# An antibody Fv against an EthD family reductase

The surface this binder covers is built mostly from two helical stretches and a loop of the target, an EthD family reductase from a Dehalococcoidia bacterium. It mixes nonpolar side chains with charged ones, many of them acidic.

Target sequence: MLTDMKCLFVVMMDIDEDKEADFNRVYDEEHIPILLQVPGVIDAARFKTSTEGAPKYVAIYEVENADVPESDAFREASDIGEWAPKIRPFTKNRSRIIYERI

Starting binder: VH: QVQLPESGPRLVKPSETLSLTCSVSGELPFHSNIGYTWIRQHPGKGLEWIGNIIYKIGTNYSPSLKTRLTISIDTSKNQFYLRLNSATAADTAVYYCARAWAGRGGSEYGYQSIGVWGQGTTVTVSS VL: DIVMTQSPLSLPVTPGEPASISCRSSQSLVSSLGFSLLDWYLQKPGQSPQLLIYLATVRFSGVPDRFSGSGSGTYFTLKISRVEAEDVGVYYCMQSLTASPTFGQGTKVEIK

In silico complex, binder last:
């Protein structure tokens, strides 16, 4: 429930057009399921936008606290699988922002 | 798609060196998050992990084989290699090369999930 | 060395029937970072092994959702919700907690 969330980790990015199908497949089928294994990652969902001036894709992670996205476990998980060798080199305009509940 | 054909002599005499080559194809064949891996399977038996080389990080060898084993990589040829010295009949097996996902910083704590396997090549050690 | 013990070693099945294979490790497979470092592989007759499940529960890309993994620590289970004829072969668990991974002895799944 949105009202129960204590901390969000928000990752936005663009992807080269010719890599977009693989980007979405690897993100949804591999990367998100792996990151959900990280201690302190509670849930995750991905969204896209057509709004100009914003990165096209966002991944939103519900996390236990602001330390989770910077943890060794999170960093290790983000490198498992095809994401690091096949997808990451083609990502652009990345932002990583942590939001805490007020 | 990554493909991993194995090549090398199929017959090795006892006391000689067993040498195999694995050719790696694909858009980005070598990455430091990948363990370039050898596995073997003795006739009628299960799988035995032999060792790996993690690009730009280092090597890990099965304790039972490490005194005889060398795994190396040649990025200019897109190949990695197995050398097993002082072969005996007990080394007769199907040998697979493989590509495993390894975590950042090497293999001490694993993440050696083996996602891509070669077809395997049978090596017989006999006089 | 971490010893991996599978049960059963032979599993005759009827297509459409569920199947379950267990794997026990001689020590916990939870890494210092909190991951369960247990994989499941299938070797179909005459083929190379293929990865099914990694991190105990994560399906490898292209693996049908009838395959699921569960467990943590020292006891793990692979389930096939509805066996198909193409699922025959030998299933192996593998730990990768240590720098020298070890496989279980295998479970042969075959049609009755």

Binder residues are marked VH or VL and numbered sequentially along each chain, not by an antibody scheme. At the start, VL lies across the target's helices, around I34, Q37 and A73, while VH covers the loop from I80 to P85 and reaches out to K19.

All structures here are computed, and so is every verdict on whether an edit helps, hurts or preserves binding. Each round edits the reference, the best design so far, and is compared with it.

## Round 1: VH R104K

With VH R104K, the complex is predicted to form about as readily as before. In CDR-H3, the arginine makes a backbone hydrogen bond to the target's E76 but sits near the like charge of R75. Lysine has no steady contact, and VH N33 gains a hydrogen bond to the backbone of the target's D79. The gains and losses may simply cancel. The starting design remains the reference.

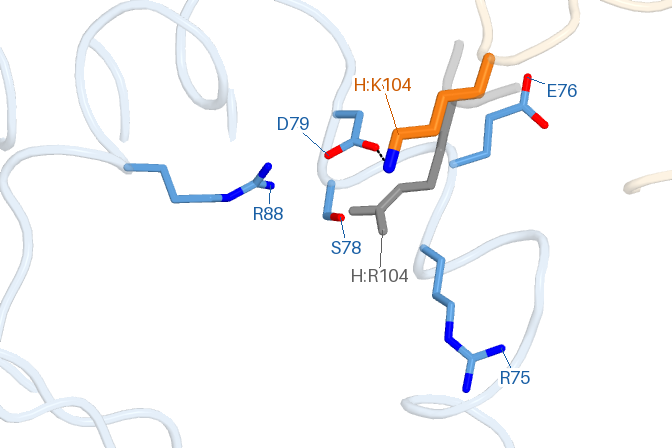
VH R104K near target R75, E76 and D79, with the old side chain gray, the new one orange and target residues blue. Only one of the repeated predictions is pictured each time, with dashes for its possible hydrogen bonds; the text follows the consensus of the predictions, so the two can differ.

## Round 2: VH G105S and VL L33T

Given VH G105S and VL L33T, the model expects improved binding. VL L33, in CDR-L1, packs against the target's D72, A73 and E76. Threonine keeps that packing and adds a hydrogen bond to E76. In CDR-H3, serine just grazes E76, where glycine had no steady contact.

A small hydroxyl side chain plausibly suits this acidic patch better than leucine, although neither edit is tested alone. Both enter the reference.

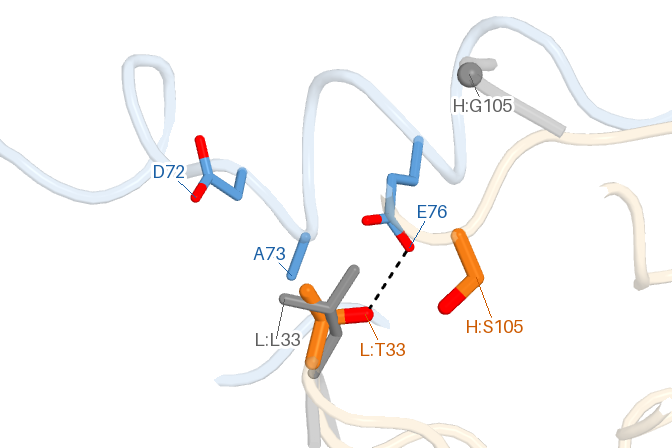
VL L33T and VH G105S beside target D72, A73 and E76.

## Round 3: VH H31R

VH H31R is likely a major setback. The histidine, in CDR-H1, rests on the target's P85, whereas the arginine variant cannot be placed on the target with confidence. A compact ring may fit against proline better than a long, charged chain, particularly with the target's K86 next door. Histidine stays.

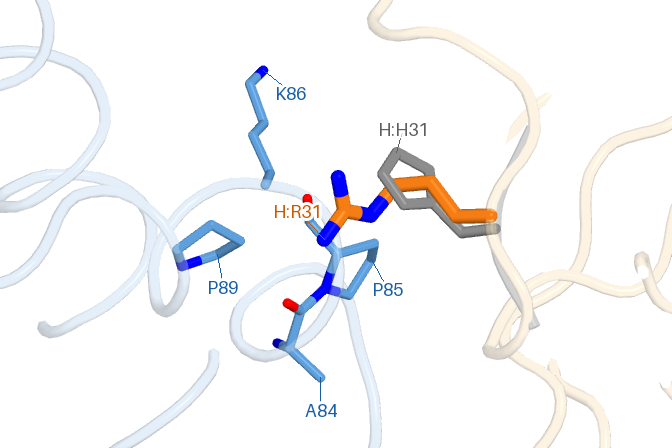
VH H31R laid onto the earlier design's pose, near target A84, P85 and K86.

## Round 4: VH W101Y and VL F35L

Under VH W101Y and VL F35L, the modelled interface becomes far weaker, and no reliable binding mode emerges. In the reference, VH W101 of CDR-H3 packs against the target's E30, I80 and G81 and hydrogen bonds to E82. VL F35 of CDR-L1 spans both helices, touching Q37, V38, A73 and A77.

Each edit shrinks a broadly engaged aromatic side chain, so either could be responsible. Neither is kept.

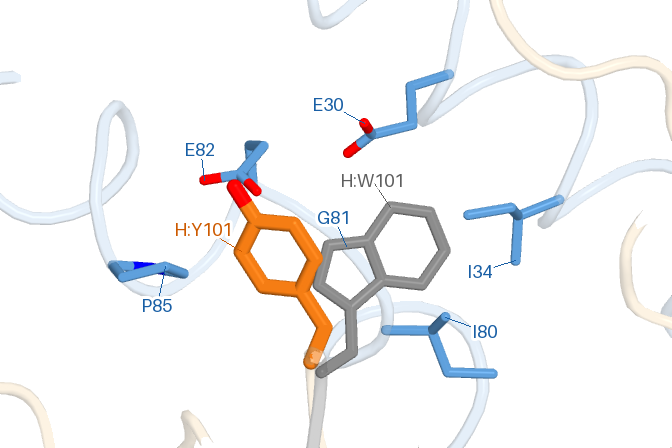
VH W101Y laid onto the earlier design's pose, near target E30, I80, G81 and E82.

## Round 5: VH Y111M

Were the binder to take on VH Y111M, the expected result would be a loss of binding. Both side chains pack against the target's I80 from CDR-H3, and VH H31 even gains contact with the target's A84. The contacts therefore do not explain the decline, though a rigid ring may support the loop better than flexible methionine. Tyrosine stays.

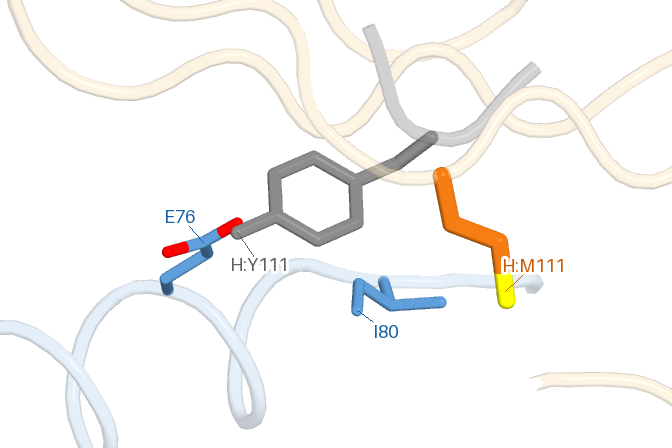
VH Y111M beside target E76 and I80.

## Round 6: VL L55Y

VL L55Y leaves predicted affinity far below that of the reference. This CDR-L2 leucine meets the target's I34 in a simple hydrophobic contact, and with tyrosine the model finds no convincing complex. The site may depend on leucine's particular shape, which a long, flat ring cannot reproduce. The edit is dropped.

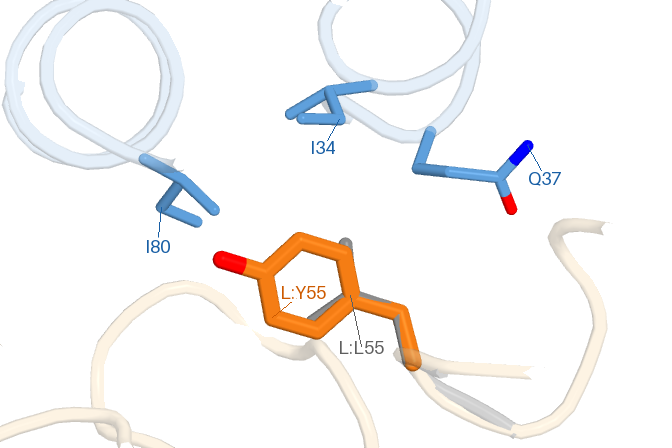
VL L55Y laid onto the earlier design's pose, near target I34, Q37 and I80.

## Round 7: VL L55I

If the binder undergoes VL L55I, its complex is predicted to form much less readily. Again, leucine's packing on the target's I34 gives way to an uncertain placement.

Isoleucine matches leucine in size and is similarly hydrophobic, but it branches closer to the backbone. Together, the two substitutions suggest that shape matters here, either for meeting I34 or for holding the loop's conformation. Leucine stays.

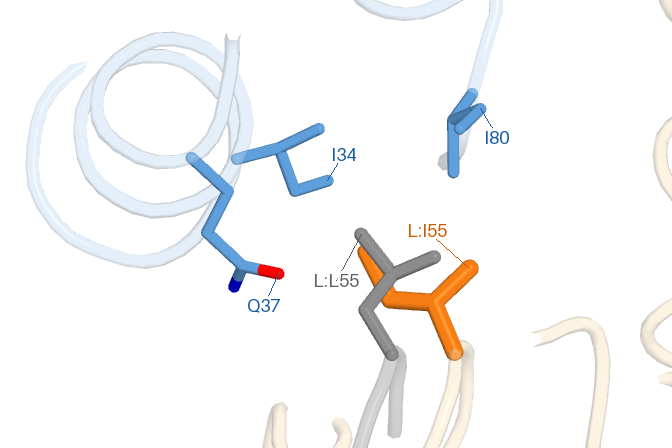
VL L55I near target I34, Q37 and I80.

## Round 8: VL V58I

For VL V58I, the model expects better binding. The valine, also in CDR-L2, touches the target's P33 and Q37. Isoleucine keeps both and reaches I34, while VL L55 gains a backbone hydrogen bond to Q37.

One extra carbon, with the same branching at the backbone, seems to fill a small gap against the helix. The edit joins the reference.

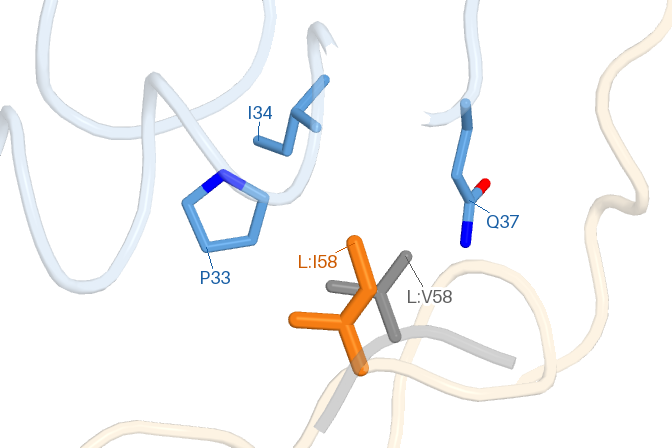
VL V58I against target P33, I34 and Q37.

## Round 9: VH I34Y

VH I34Y is likely an improvement. In CDR-H1, isoleucine touches only the target's P85. Tyrosine preserves that contact, packs against E82 and hydrogen bonds to it. This chemistry appears well matched, offering a ring to the proline and a hydroxyl to the carboxylate.

The neighbors adjust too. VH L28 settles on P85, the salt bridge from VH E27 to the target's K19 reappears, and VH N33 trades packing on A84 for a hydrogen bond to the backbone of D79. This design becomes the reference.

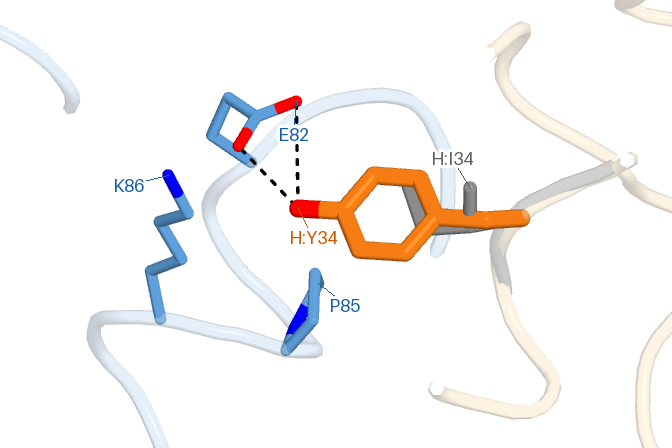
VH I34Y beside target E82, P85 and K86.

## Round 10: VH F30I

Under VH F30I, the interface is computed to become weaker. Neither side chain steadily touches the target, so the effect is probably indirect, perhaps through the shape of CDR-H1. VH N33 loses its hydrogen bond to the backbone of the target's D79, while VH E27 gains a salt bridge with K86. Phenylalanine is retained.

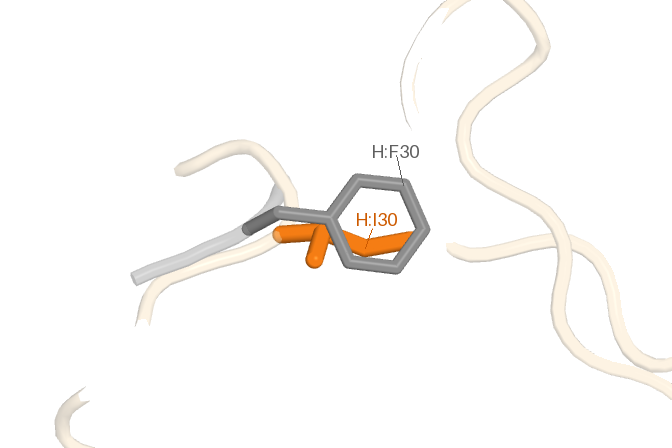
VH F30I, with no target residue close enough to be drawn.

## Round 11: VH W101F

Were the binder to adopt VH W101F, the predicted result would be a large loss of binding. Phenylalanine packs on the target's G81 and E82 but lacks tryptophan's contacts with E30 and I80 and its hydrogen bond to E82. VL T33 also loses contact with the target's D72.

Unlike round 4, this round isolates the position. Tryptophan probably matters for both its broad ring and its NH donor, and it stays.

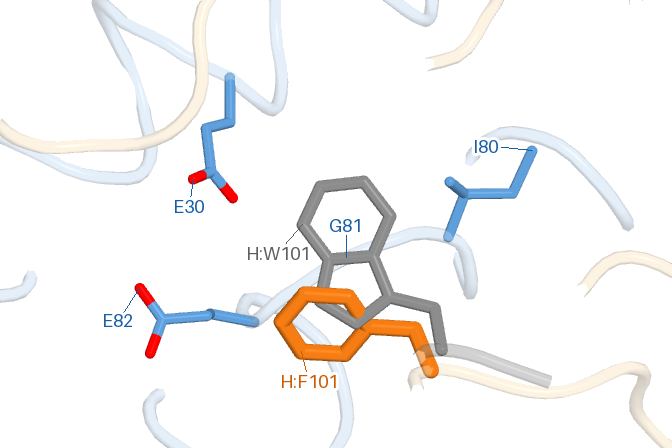
VH W101F among target E30, I80, G81 and E82.

## Round 12: VL I58W

With VL I58W, predicted affinity falls far short of the reference. Isoleucine fits against the target's P33, I34 and Q37, but tryptophan leaves the binder without a dependable placement. Read alongside round 8, this suggests room for a little more than valine, but not for a double ring. Isoleucine remains.

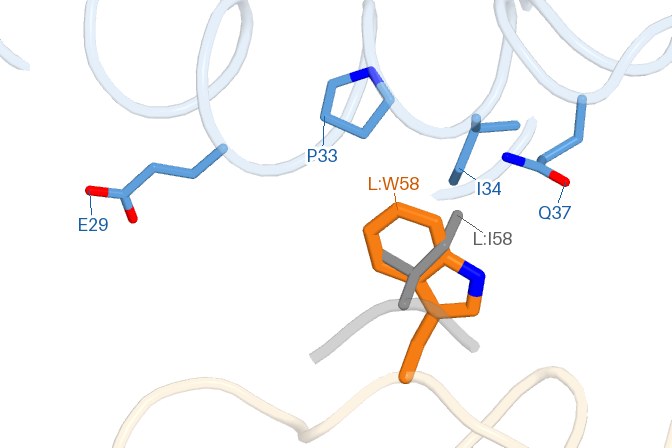
VL I58W near target E29, P33, I34 and Q37.

## Round 13: VH E27K

If the binder undergoes VH E27K, the complex is expected to form far less readily. The CDR-H1 glutamate makes a salt bridge with the target's K19, and the lysine variant yields no trustworthy complex. Reversing the charge presumably turns attraction into repulsion, with the target's K86 also nearby. Glutamate is kept.

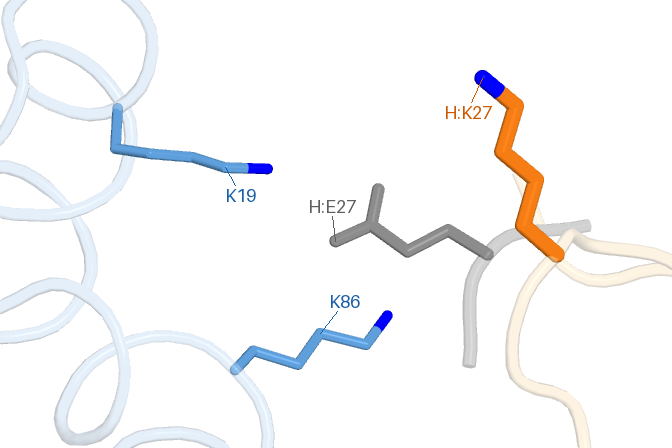
VH E27K laid onto the earlier design's pose, near target K19 and K86.

## Round 14: VH G115H and VL S36T

Given VH G115H and VL S36T, the model expects stronger binding. In CDR-H3, histidine brushes the target's E82, where glycine had no steady contact. Position 36, in CDR-L1, makes no steady contact before or after, and VH W101 loses its packing on the target's I80.

These contacts do little to explain the gain, and the credit cannot be divided between the edits. Both are carried forward.

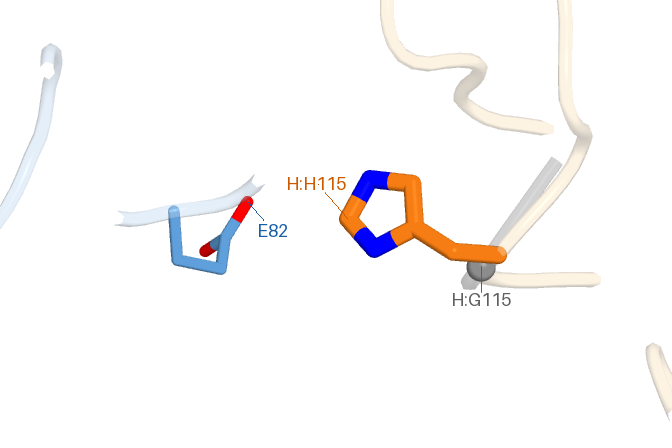
VH G115H beside target E82.

## The resulting design

The round 14 design is the best overall. It carries VH I34Y, G105S and G115H, with VL L33T, S36T and V58I. Its interface is modelled with confidence, and its predicted binding is far better than that of the start.

Final binder: VH: QVQLPESGPRLVKPSETLSLTCSVSGELPFHSNYGYTWIRQHPGKGLEWIGNIIYKIGTNYSPSLKTRLTISIDTSKNQFYLRLNSATAADTAVYYCARAWAGRSGSEYGYQSIHVWGQGTTVTVSS VL: DIVMTQSPLSLPVTPGEPASISCRSSQSLVSSTGFTLLDWYLQKPGQSPQLLIYLATIRFSGVPDRFSGSGSGTYFTLKISRVEAEDVGVYYCMQSLTASPTFGQGTKVEIK

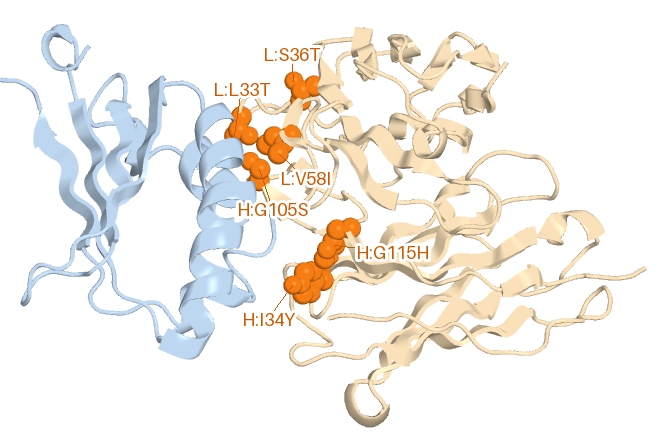
The whole final complex, with the target pale blue, the binder pale orange and side chains that differ from the start as orange spheres.

## What this target wants from a binder

On the target's loop, the predictions favor rings and hydrogen bond donors. VH W101 and Y34 both hydrogen bond to the target's E82, which also forms a salt bridge with VH R99 in the final model. VH L28, H31 and Y34 cover P85, and VH Y111 packs on I80.

On the helices, they favor closely fitted nonpolar side chains, with VL L55 and I58 against the target's I34 and VL F35 bridging to A73 and A77. Small polar residues appear to suit the polar spots, as with VL T33 at E76 and VL T57 at Q37, though neither is tested alone.

The predictions argue against shrinking VH W101, giving up the rings of VH F30 or Y111, swapping VL L55 even for its isomer, or putting tryptophan at VL 58. They also disfavor positive charge at VH 27 or 31, near the target's lysines, even though the VH E27 salt bridge comes and goes between models.